The site on this SPIN-DOC-like zinc-finger domain-containing protein from Endopterygota is a mostly helical surface where aliphatic and aromatic side chains lie among charged and polar groups. A binder has to displace water from the greasy parts while compensating any polar group it covers.

Target sequence: MDKPGPSKKRKVNDENRQFQEIWTEKYFFVWSHNKVVCLICKNSVAIAKEYNVKRHYETQHPTFTKFTGELRKQKMLSLKRELIGQQAMFTKPIQDSETATVVSYEISRIIAKRSRPFNDGDFVKECIEIAAKKMCPEAAKKFEKIQLNLQ

Starting design, a helical minibinder of 82 residues: SDEEKALELFVNLIIRIVKVLVPILDEEINEEEMEEDFDEAVKIYKEELELNGLELTEEVKNFIKKAREYLRQTFRAVEAEQ

In silico complex, binder last:
């Protein structure tokens, strides 16, 4: 870890941002959008110092110490993919113009059929189902089954 | 036209809501994360409206309220099956 040695990190601006890549496997943290982010719970710590990330990991996620070796690496990669996917969902524009075009056509059609579409609970459910069917058919089947059980 | 743009932004909102729904169905998020992700989807929609000089209507406010409740009900139904 950090041995006594003043020459390793010389940039003053980096005192609170000295994220180390080894913390990802040791504590399940990454550097993301100028923050040190826990891969497990997605929370950030205020200061990029090892004792902050270590304390968070040990107090909030002690059961993750059970993942060792290859299983730990696989879990780390899985959590990284989840974080990247979650961030892409909210910070990037919608990229699949063909899906958006089809969903727009289908929504326009049901709006034209209904006299007061926006304040009707069935309209809300139908909109969500239409979009889910085009975006992720397997999830759409689960959602429809659950909604039938709630009736 | 303003009507075409309003529909486009409304469809974007629906797509973002489905992106919150999918992790619920796959049991990959908790209730707090669901609420945060839904709030973010609504925030983006409001920003898109503002950038295009469009107003958030009462009808869409009611749509959002009902959509949030459907996601909450879905979350609880999935949780109860465990």
């Amino acid at each position: 870890m950090d041995k006594p040695g003043p020459s390793k990190k010389r940039k003053v601006n980096d005192e609170n941002r000295q994220f180390q890549e080894i913390w990802t496997e040791k504590y399940f943290f990454v550097w993301s959008h100028n923050k040190v982010v826990c891969l497990i719970c997605k929370n950030s710590v205020a200061i990029a110092k090892e004792y902050n990330v270590k304390r968070h990991y040990e107090t909030q996620h002690p059961t993750f110490t059970k993942f060792t070796g290859e299983l730990r690496k696989q879990k780390m990669l899985s959590l990284k993919r989840e974080l990247i996917g979650q961030q892409a969902m909210f910070t990037k524009p919608i990229q699949d113009s063909e899906t958006a075009t089809v969903v727009s056509y289908e929504i326009s059609r049901i709006i034209a059929k209904r006299s007061r579409p926006f304040n009707d609970g069935d309209f809300v459910k139908e909109c969500i189902e239409i979009a889910a069917k085009k975006m992720c058919p397997e999830a759409a089947k689960k959602f429809e089954k659950i909604q039938l059980n709630l009736q | 036209s303003d009507e075409e743009k309003a529909l486009e932004l409304f469809v974007n909102l629906i797509i973002r809501i489905v992106k919150v729904l999918v992790p619920i169905l796959d049991e990959e998020i908790n209730e707090e994360e669901m609420e945060e992700d839904f709030d973010e989807a609504v925030k983006i929609y409001k920003e898109e409206l503002e950038l295009n000089g469009l107003e958030l209507t009462e009808e869409v406010k009611n749509f959002i309220k009902k959509a949030r409740e459907y996601l909450r009900q879905t979350f609880r139904a999935v949780e109860a099956e465990q």

All structures and binding outcomes here are computer predictions, and none has been measured. Each mutant is built on the best design so far and compared with it, and edits are always made to the binder.

When asparagine is introduced in place of Val11, the predicted complex is weaker. The valine, on the binder's first helix, rests against target Val103 and Ser104. Asparagine hydrogen-bonds to the backbone of that serine but lets go of Val103, and the new bond apparently does not repay the lost nonpolar contact. Valine stays.

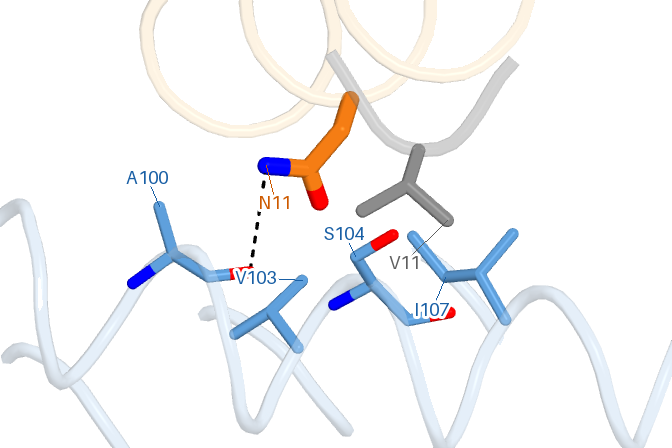
Asparagine in place of Val11, with the old side chain gray, the new one orange, and target Ala100, Val103, Ser104 and Ile107 blue. The close-ups each come from a single predicted structure, whose polar contacts are dashed; the discussion ignores those that don't recur across predictions.

With asparagine in place of Lys66, predicted binding rises. On the third helix, the lysine lies against target Val124 and hydrogen-bonds to the backbone of Asn119, whereas asparagine only grazes Val124. The benefit may be indirect: the binder repositions, its Tyr70 reaching target Ile128 and Phe143 and its Gln73 reaching target Leu150. This edit is carried forward.

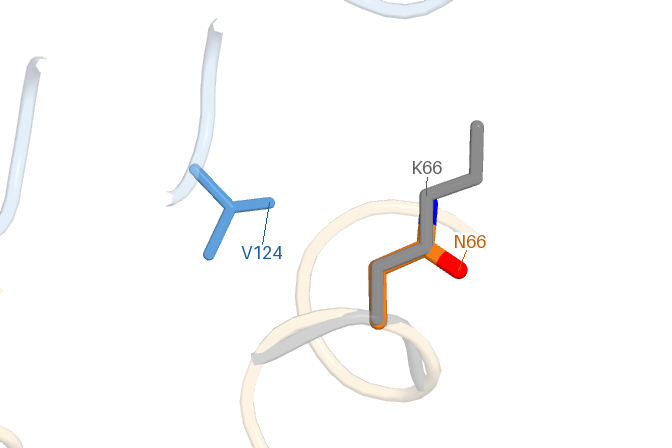
Asparagine in place of Lys66 near target Val124, with the old binder overlaid on the new pose.

The consequence of phenylalanine in place of Ile15 is strengthened binding in the model. This first-helix isoleucine touches target Gln95, Ala100 and Met135. The ring keeps those partners and adds Ile94, Thr99, Val103 and Ala131, suggesting a broad, mostly nonpolar hollow that isoleucine underfills. Phe15 joins the best design so far.

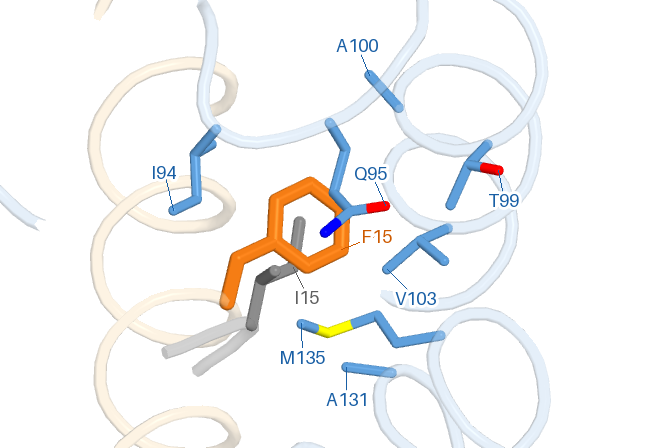
Phenylalanine in place of Ile15, among target Ile94, Ala100, Val103, Ala131 and Met135.

When histidine is introduced in place of Ile17, the modelled complex is weaker. Isoleucine on the first helix meets target Ile128, which the more polar histidine scarcely reaches. The binder also shifts, and its Phe10 leaves target Phe118. An aliphatic side chain seems the better match here, and isoleucine is retained.

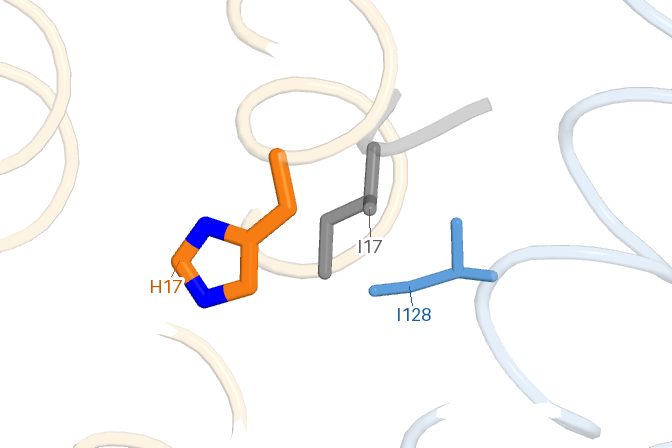
Histidine in place of Ile17, beside target Ile128.

With asparagine in place of Ile14 and glutamate in place of Ala41, predicted binding falls sharply. Ile14, on the first helix, sits against target Ile107 and Cys127, and asparagine makes only glancing contact there. Position 41, on the second helix, has no lasting target contact in either form. An amide in greasy surroundings is the likelier cause, although the edits are not tested separately. Neither is kept.

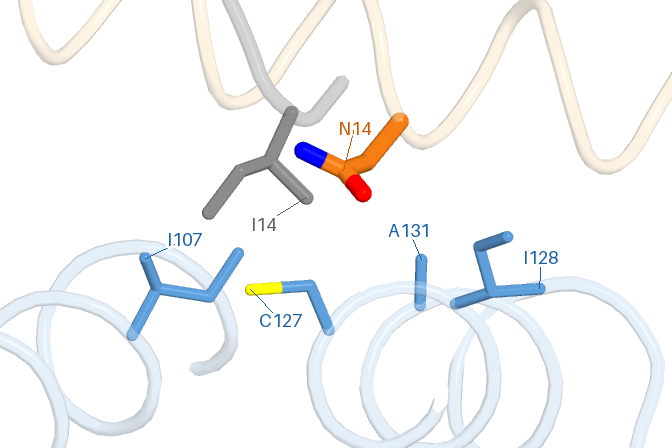
Asparagine in place of Ile14, with target Ile107, Cys127, Ile128 and Ala131.

The consequence of aspartate in place of Ile44 is essentially preserved binding in the model. Neither side chain at this second-helix position holds a steady contact with the target, which probably explains why a new charge is tolerated. The best design so far keeps isoleucine.

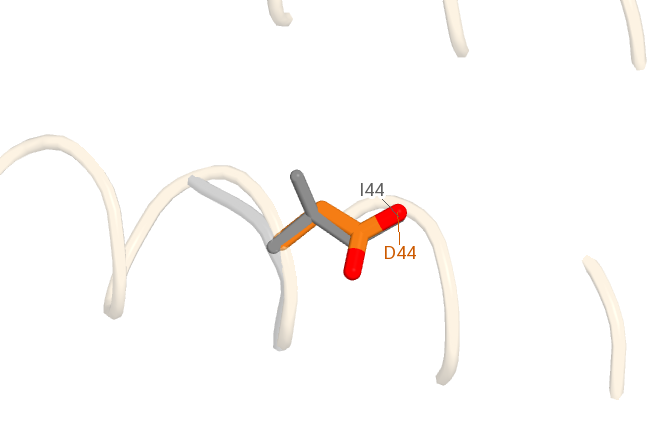
Aspartate in place of Ile44, with the old binder overlaid on the new pose and no target residue near enough to draw.

When arginines are introduced in place of both Ala41 and Tyr70, the predicted complex is tighter. The third-helix tyrosine lies against target Val124, Lys125, Ile128 and Phe143. Arg70 retains Lys125 and Phe143, forms a salt bridge with target Asp122, and hydrogen-bonds to target Gln147 and the backbone of Gly121. The binder resettles, bringing its Thr74 to target Ile146 and Gln147.

Arginine's long stem and charged tip seem well suited to this mixed patch. Arg41 finds no steady partner, so position 70 is the more plausible source of the gain, though the pair leaves that unproven. Both edits are carried forward.

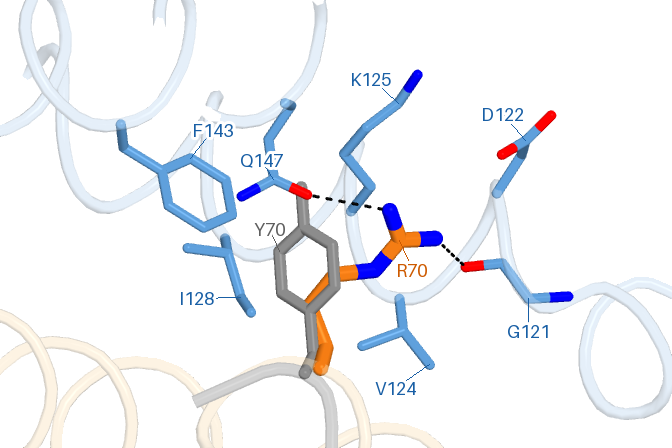
Arginine in place of Tyr70, among target Gly121, Asp122, Lys125, Phe143 and Gln147.

With methionine in place of Phe15 and glutamine in place of Glu33, predicted binding falls. Of the ring's target partners, methionine keeps only Ala100 and Met135, and the binder's Arg70 loses its salt bridge. Position 33, on the second helix, has no stable contact before or after, so suspicion rests on the poorly filled hollow. Both edits are dropped.

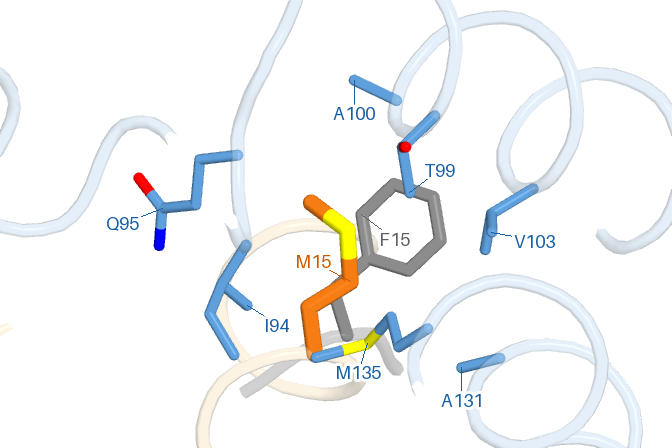
Methionine in place of Phe15, with target Ile94, Ala100, Val103 and Met135.

The consequence of leucine in place of Glu27 and lysine in place of Glu48 is greatly weakened binding in the model. Neither glutamate, in a loop and on the second helix respectively, steadily touches the target, and the mutant cannot be placed reliably. The binder becomes less negative, but the contacts offer no explanation. Both glutamates stay.

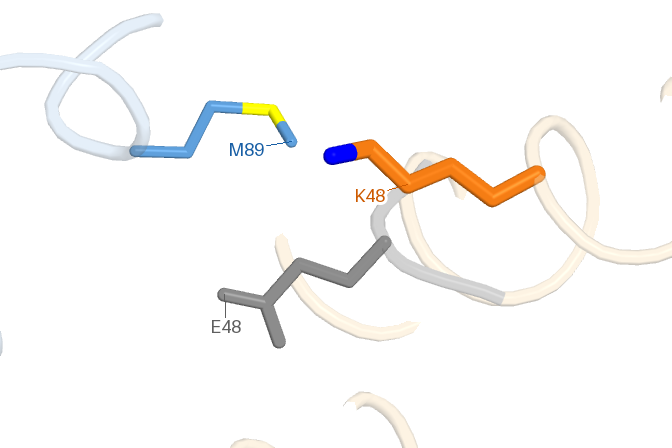
Lysine in place of Glu48 near target Met89, with the mutant overlaid on the earlier pose.

When methionine is introduced in place of Ile44, the predicted complex is about as tight as before. In the best design so far, this isoleucine now touches target Met89. Methionine gives up that contact at no evident cost, so it probably contributes little. The edit is not adopted.

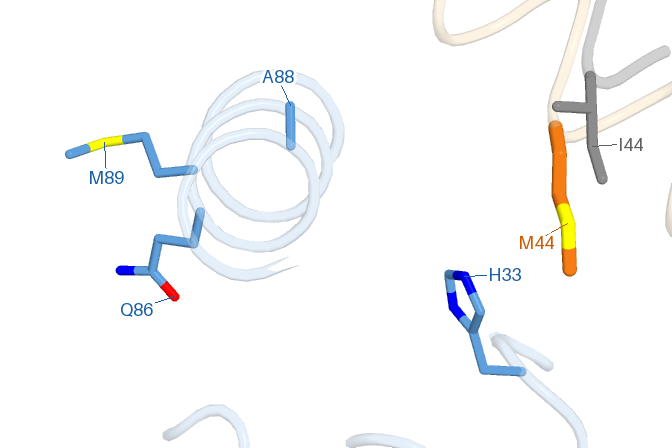
Methionine in place of Ile44, with target His33, Gln86, Ala88 and Met89.

With valine in place of Arg41 and leucine in place of Arg70, predicted binding falls steeply. Leucine still leans on target Lys125 and Phe143, but its hydrocarbon side chain cannot make the polar bonds to Gly121, Asp122 and Gln147. Position 41 again lacks a steady partner. This points to the polar tip at position 70, with the caveat that both positions change together. The arginines remain.

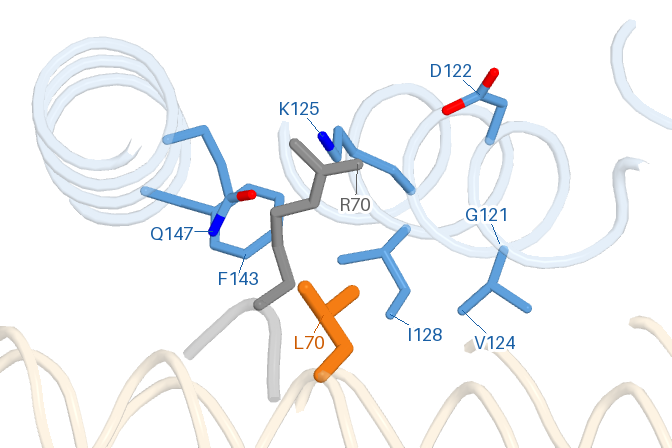
Leucine in place of Arg70, among target Gly121, Asp122, Lys125, Phe143 and Gln147.

The consequence of methionine in place of Phe15, now on its own, is weakened binding in the model. It touches target Ile94, Ala100 and Met135 but misses Gln95, Thr99, Val103 and Ala131, and the binder's Arg70 again loses its salt bridge. This edit therefore does harm without any change at position 33. A flexible nonpolar chain seems unable to stand in for the broad ring, which is retained.

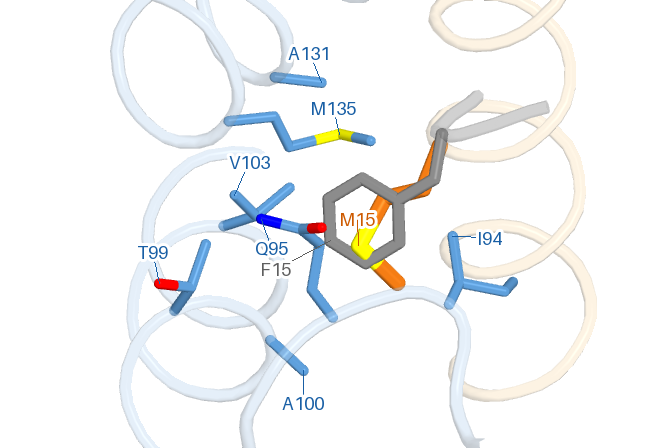
Methionine in place of Phe15, with target Ile94, Gln95, Thr99, Ala100, Val103, Ala131 and Met135.

When glutamine in place of Phe15 and serine in place of Glu33 are introduced, the predicted complex is much weaker. Glutamine holds only target Val103 and Met135, and the binder shifts. Being both slimmer and more polar than phenylalanine, it probably suits the hollow poorly. Serine makes no steady contact, though a contribution from it cannot be excluded. Neither edit is kept.

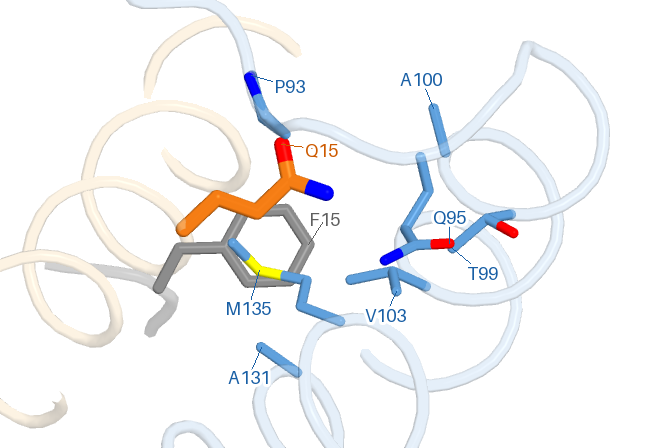
Glutamine in place of Phe15, with target Pro93, Ala100, Val103 and Met135.

With phenylalanine in place of Glu28 and serine in place of Glu33, predicted binding drops a long way. Neither the loop residue Glu28 nor Glu33 has a consistent target partner, and the mutant has no dependable bound structure, so contacts do not account for the loss. Both edits are set aside.

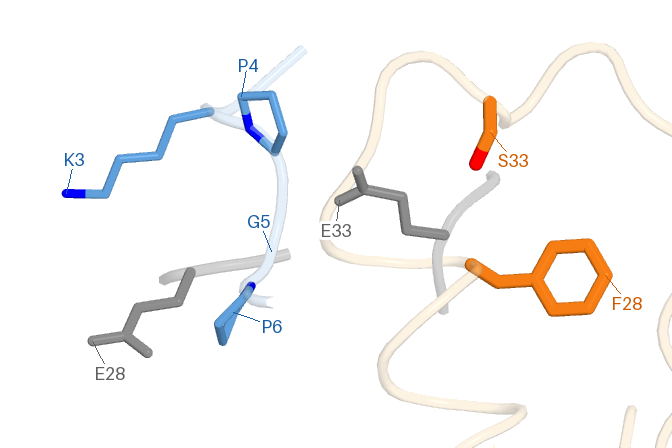
Phenylalanine in place of Glu28 and serine in place of Glu33, overlaid on the earlier pose, with target Lys3, Pro4, Gly5 and Pro6.

The consequence of tyrosine in place of Phe10 is severely weakened binding in the model. This first-helix ring nestles among target Ile107, Phe118 and Phe123. Tyrosine adds only a hydroxyl, which may find neither room nor a hydrogen-bond partner there, though the mutant's placement is too uncertain to confirm this. Phenylalanine stays.

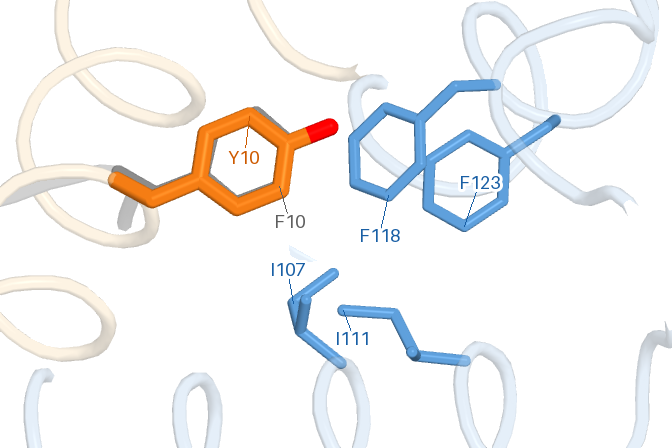
Tyrosine in place of Phe10, overlaid on the earlier pose, with target Ile107, Ile111, Phe118 and Phe123.

When alanine is introduced in place of Leu25, the predicted complex is far weaker. Leucine, near the end of the first helix, covers target Ala139, Lys142 and Phe143. Alanine still touches Ala139 and Phe143, and its backbone hydrogen-bonds to Lys142, but the binder moves, its Val11 leaving target Val103 and its Ile17 leaving target Ile128. Leucine's bulk may help seat the whole helix, and it is kept.

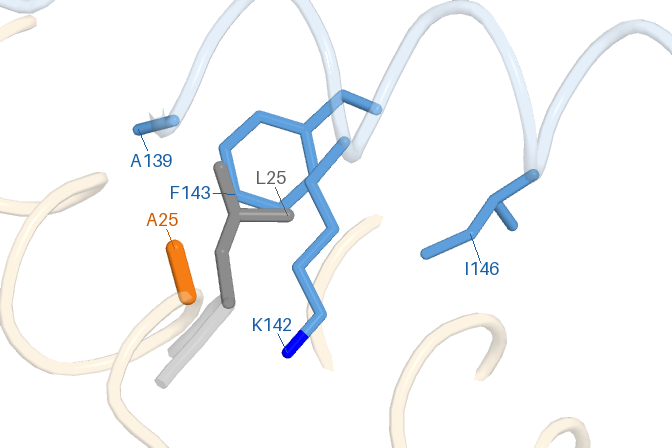
Alanine in place of Leu25, with target Ala139, Lys142, Phe143 and Ile146.

With phenylalanine in place of Glu47, predicted binding falls heavily. The second-helix glutamate merely brushes target His33 and Met89, and the mutant yields no trustworthy arrangement on the target. Such faint contacts do not explain so large a loss. Glutamate remains.

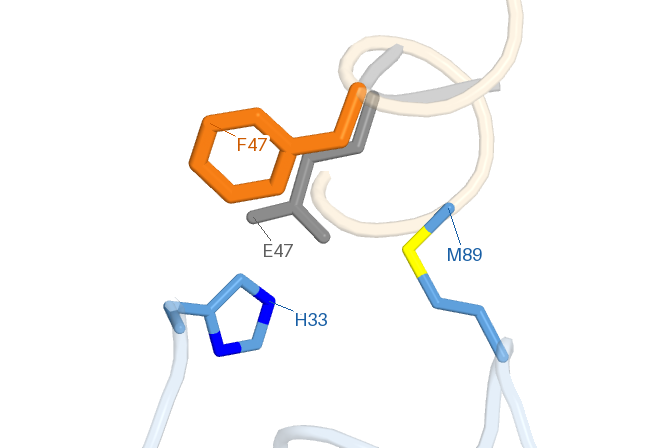
Phenylalanine in place of Glu47, overlaid on the earlier pose, with target His33 and Met89.

The consequence of tyrosine in place of Asn62 is roughly preserved binding in the model. This third-helix position trades a hydrogen bond to the backbone of target Phe118 for contact with target Asn119. The binder's Arg70 also loses its salt bridge to target Asp122, suggesting that the bridge is either dispensable or compensated here. Asparagine is retained.

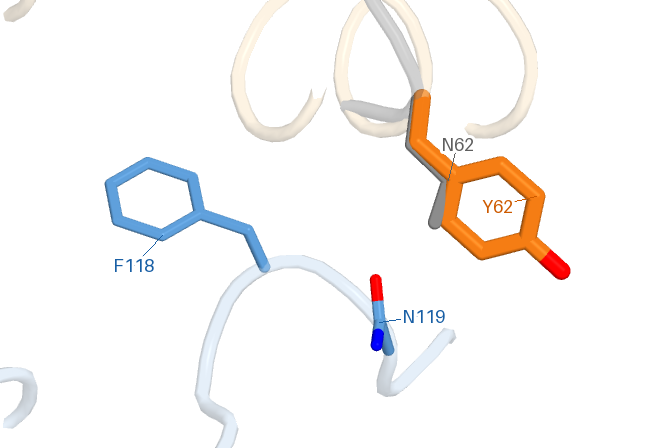
Tyrosine in place of Asn62 near target Phe118 and Asn119, with the old binder overlaid on the new pose.

When tryptophan is introduced in place of Arg16, the predicted complex is weaker. Arginine, on the first helix, lies against target Ile94, while tryptophan meets target Pro93. The binder's neighbouring Phe15 also picks up Pro93 but loses target Gln95 and Thr99, so the bulky indole may disturb the fit around that ring. The edit is dropped.

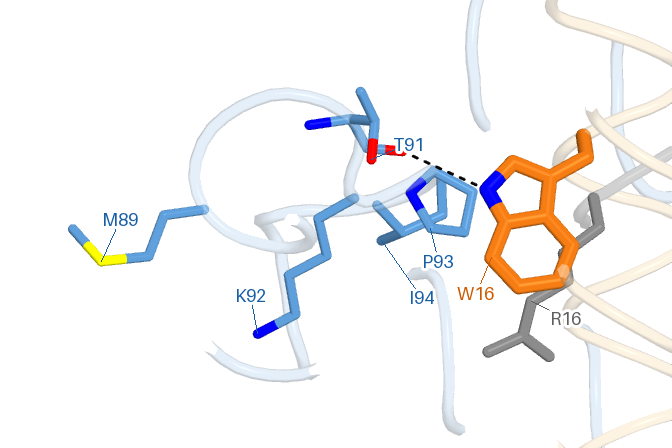
Tryptophan in place of Arg16, with target Met89, Thr91, Lys92, Pro93 and Ile94.

The best design overall has phenylalanine in place of Ile15, arginine in place of Ala41, asparagine in place of Lys66 and arginine in place of Tyr70. It is predicted to bind far better than the starting design, and its interface is modelled with confidence.

Final sequence: SDEEKALELFVNLIFRIVKVLVPILDEEINEEEMEEDFDERVKIYKEELELNGLELTEEVKNFIKNARERLRQTFRAVEAEQ

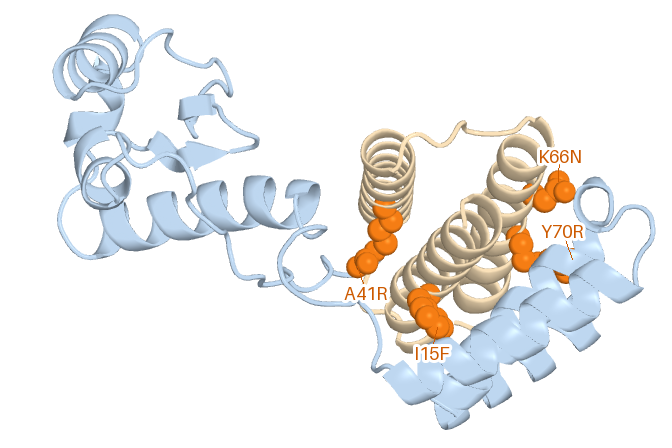
The whole final complex, with the target pale blue, the binder pale orange and the side chains that differ from the start as orange spheres.

The predictions favor a binder whose first helix presents a closely fitted nonpolar face. They prefer phenylalanine at position 10, against target Ile107, Phe118 and Phe123, and at position 15, in the hollow lined by target Ala100, Val103, Ala131 and Met135. Branched aliphatic side chains suit binder positions 11, 17 and 25, and probably 14. The binder's Val18 and Leu21 complete this face, and its Asp26 pairs with target Lys142, although these are never varied.

On the third helix, the binder's Phe63, also unvaried, extends the nonpolar surface. Asparagine is favored over lysine at position 66, and position 70 appears to want a long, positively charged hydrogen-bond donor that reaches target Gly121, Asp122 and Gln147. Binder positions 44 and 62 tolerate the replacements tried.

The predictions argue against adding polar groups to the nonpolar face, shrinking the side chains at binder positions 15 and 25, or putting tryptophan at 16. They also favor keeping the binder's outlying glutamates, since mutants that replace Glu47, Glu27 together with Glu48, or Glu28 together with Glu33 are all predicted to bind far worse, for reasons the contacts do not reveal.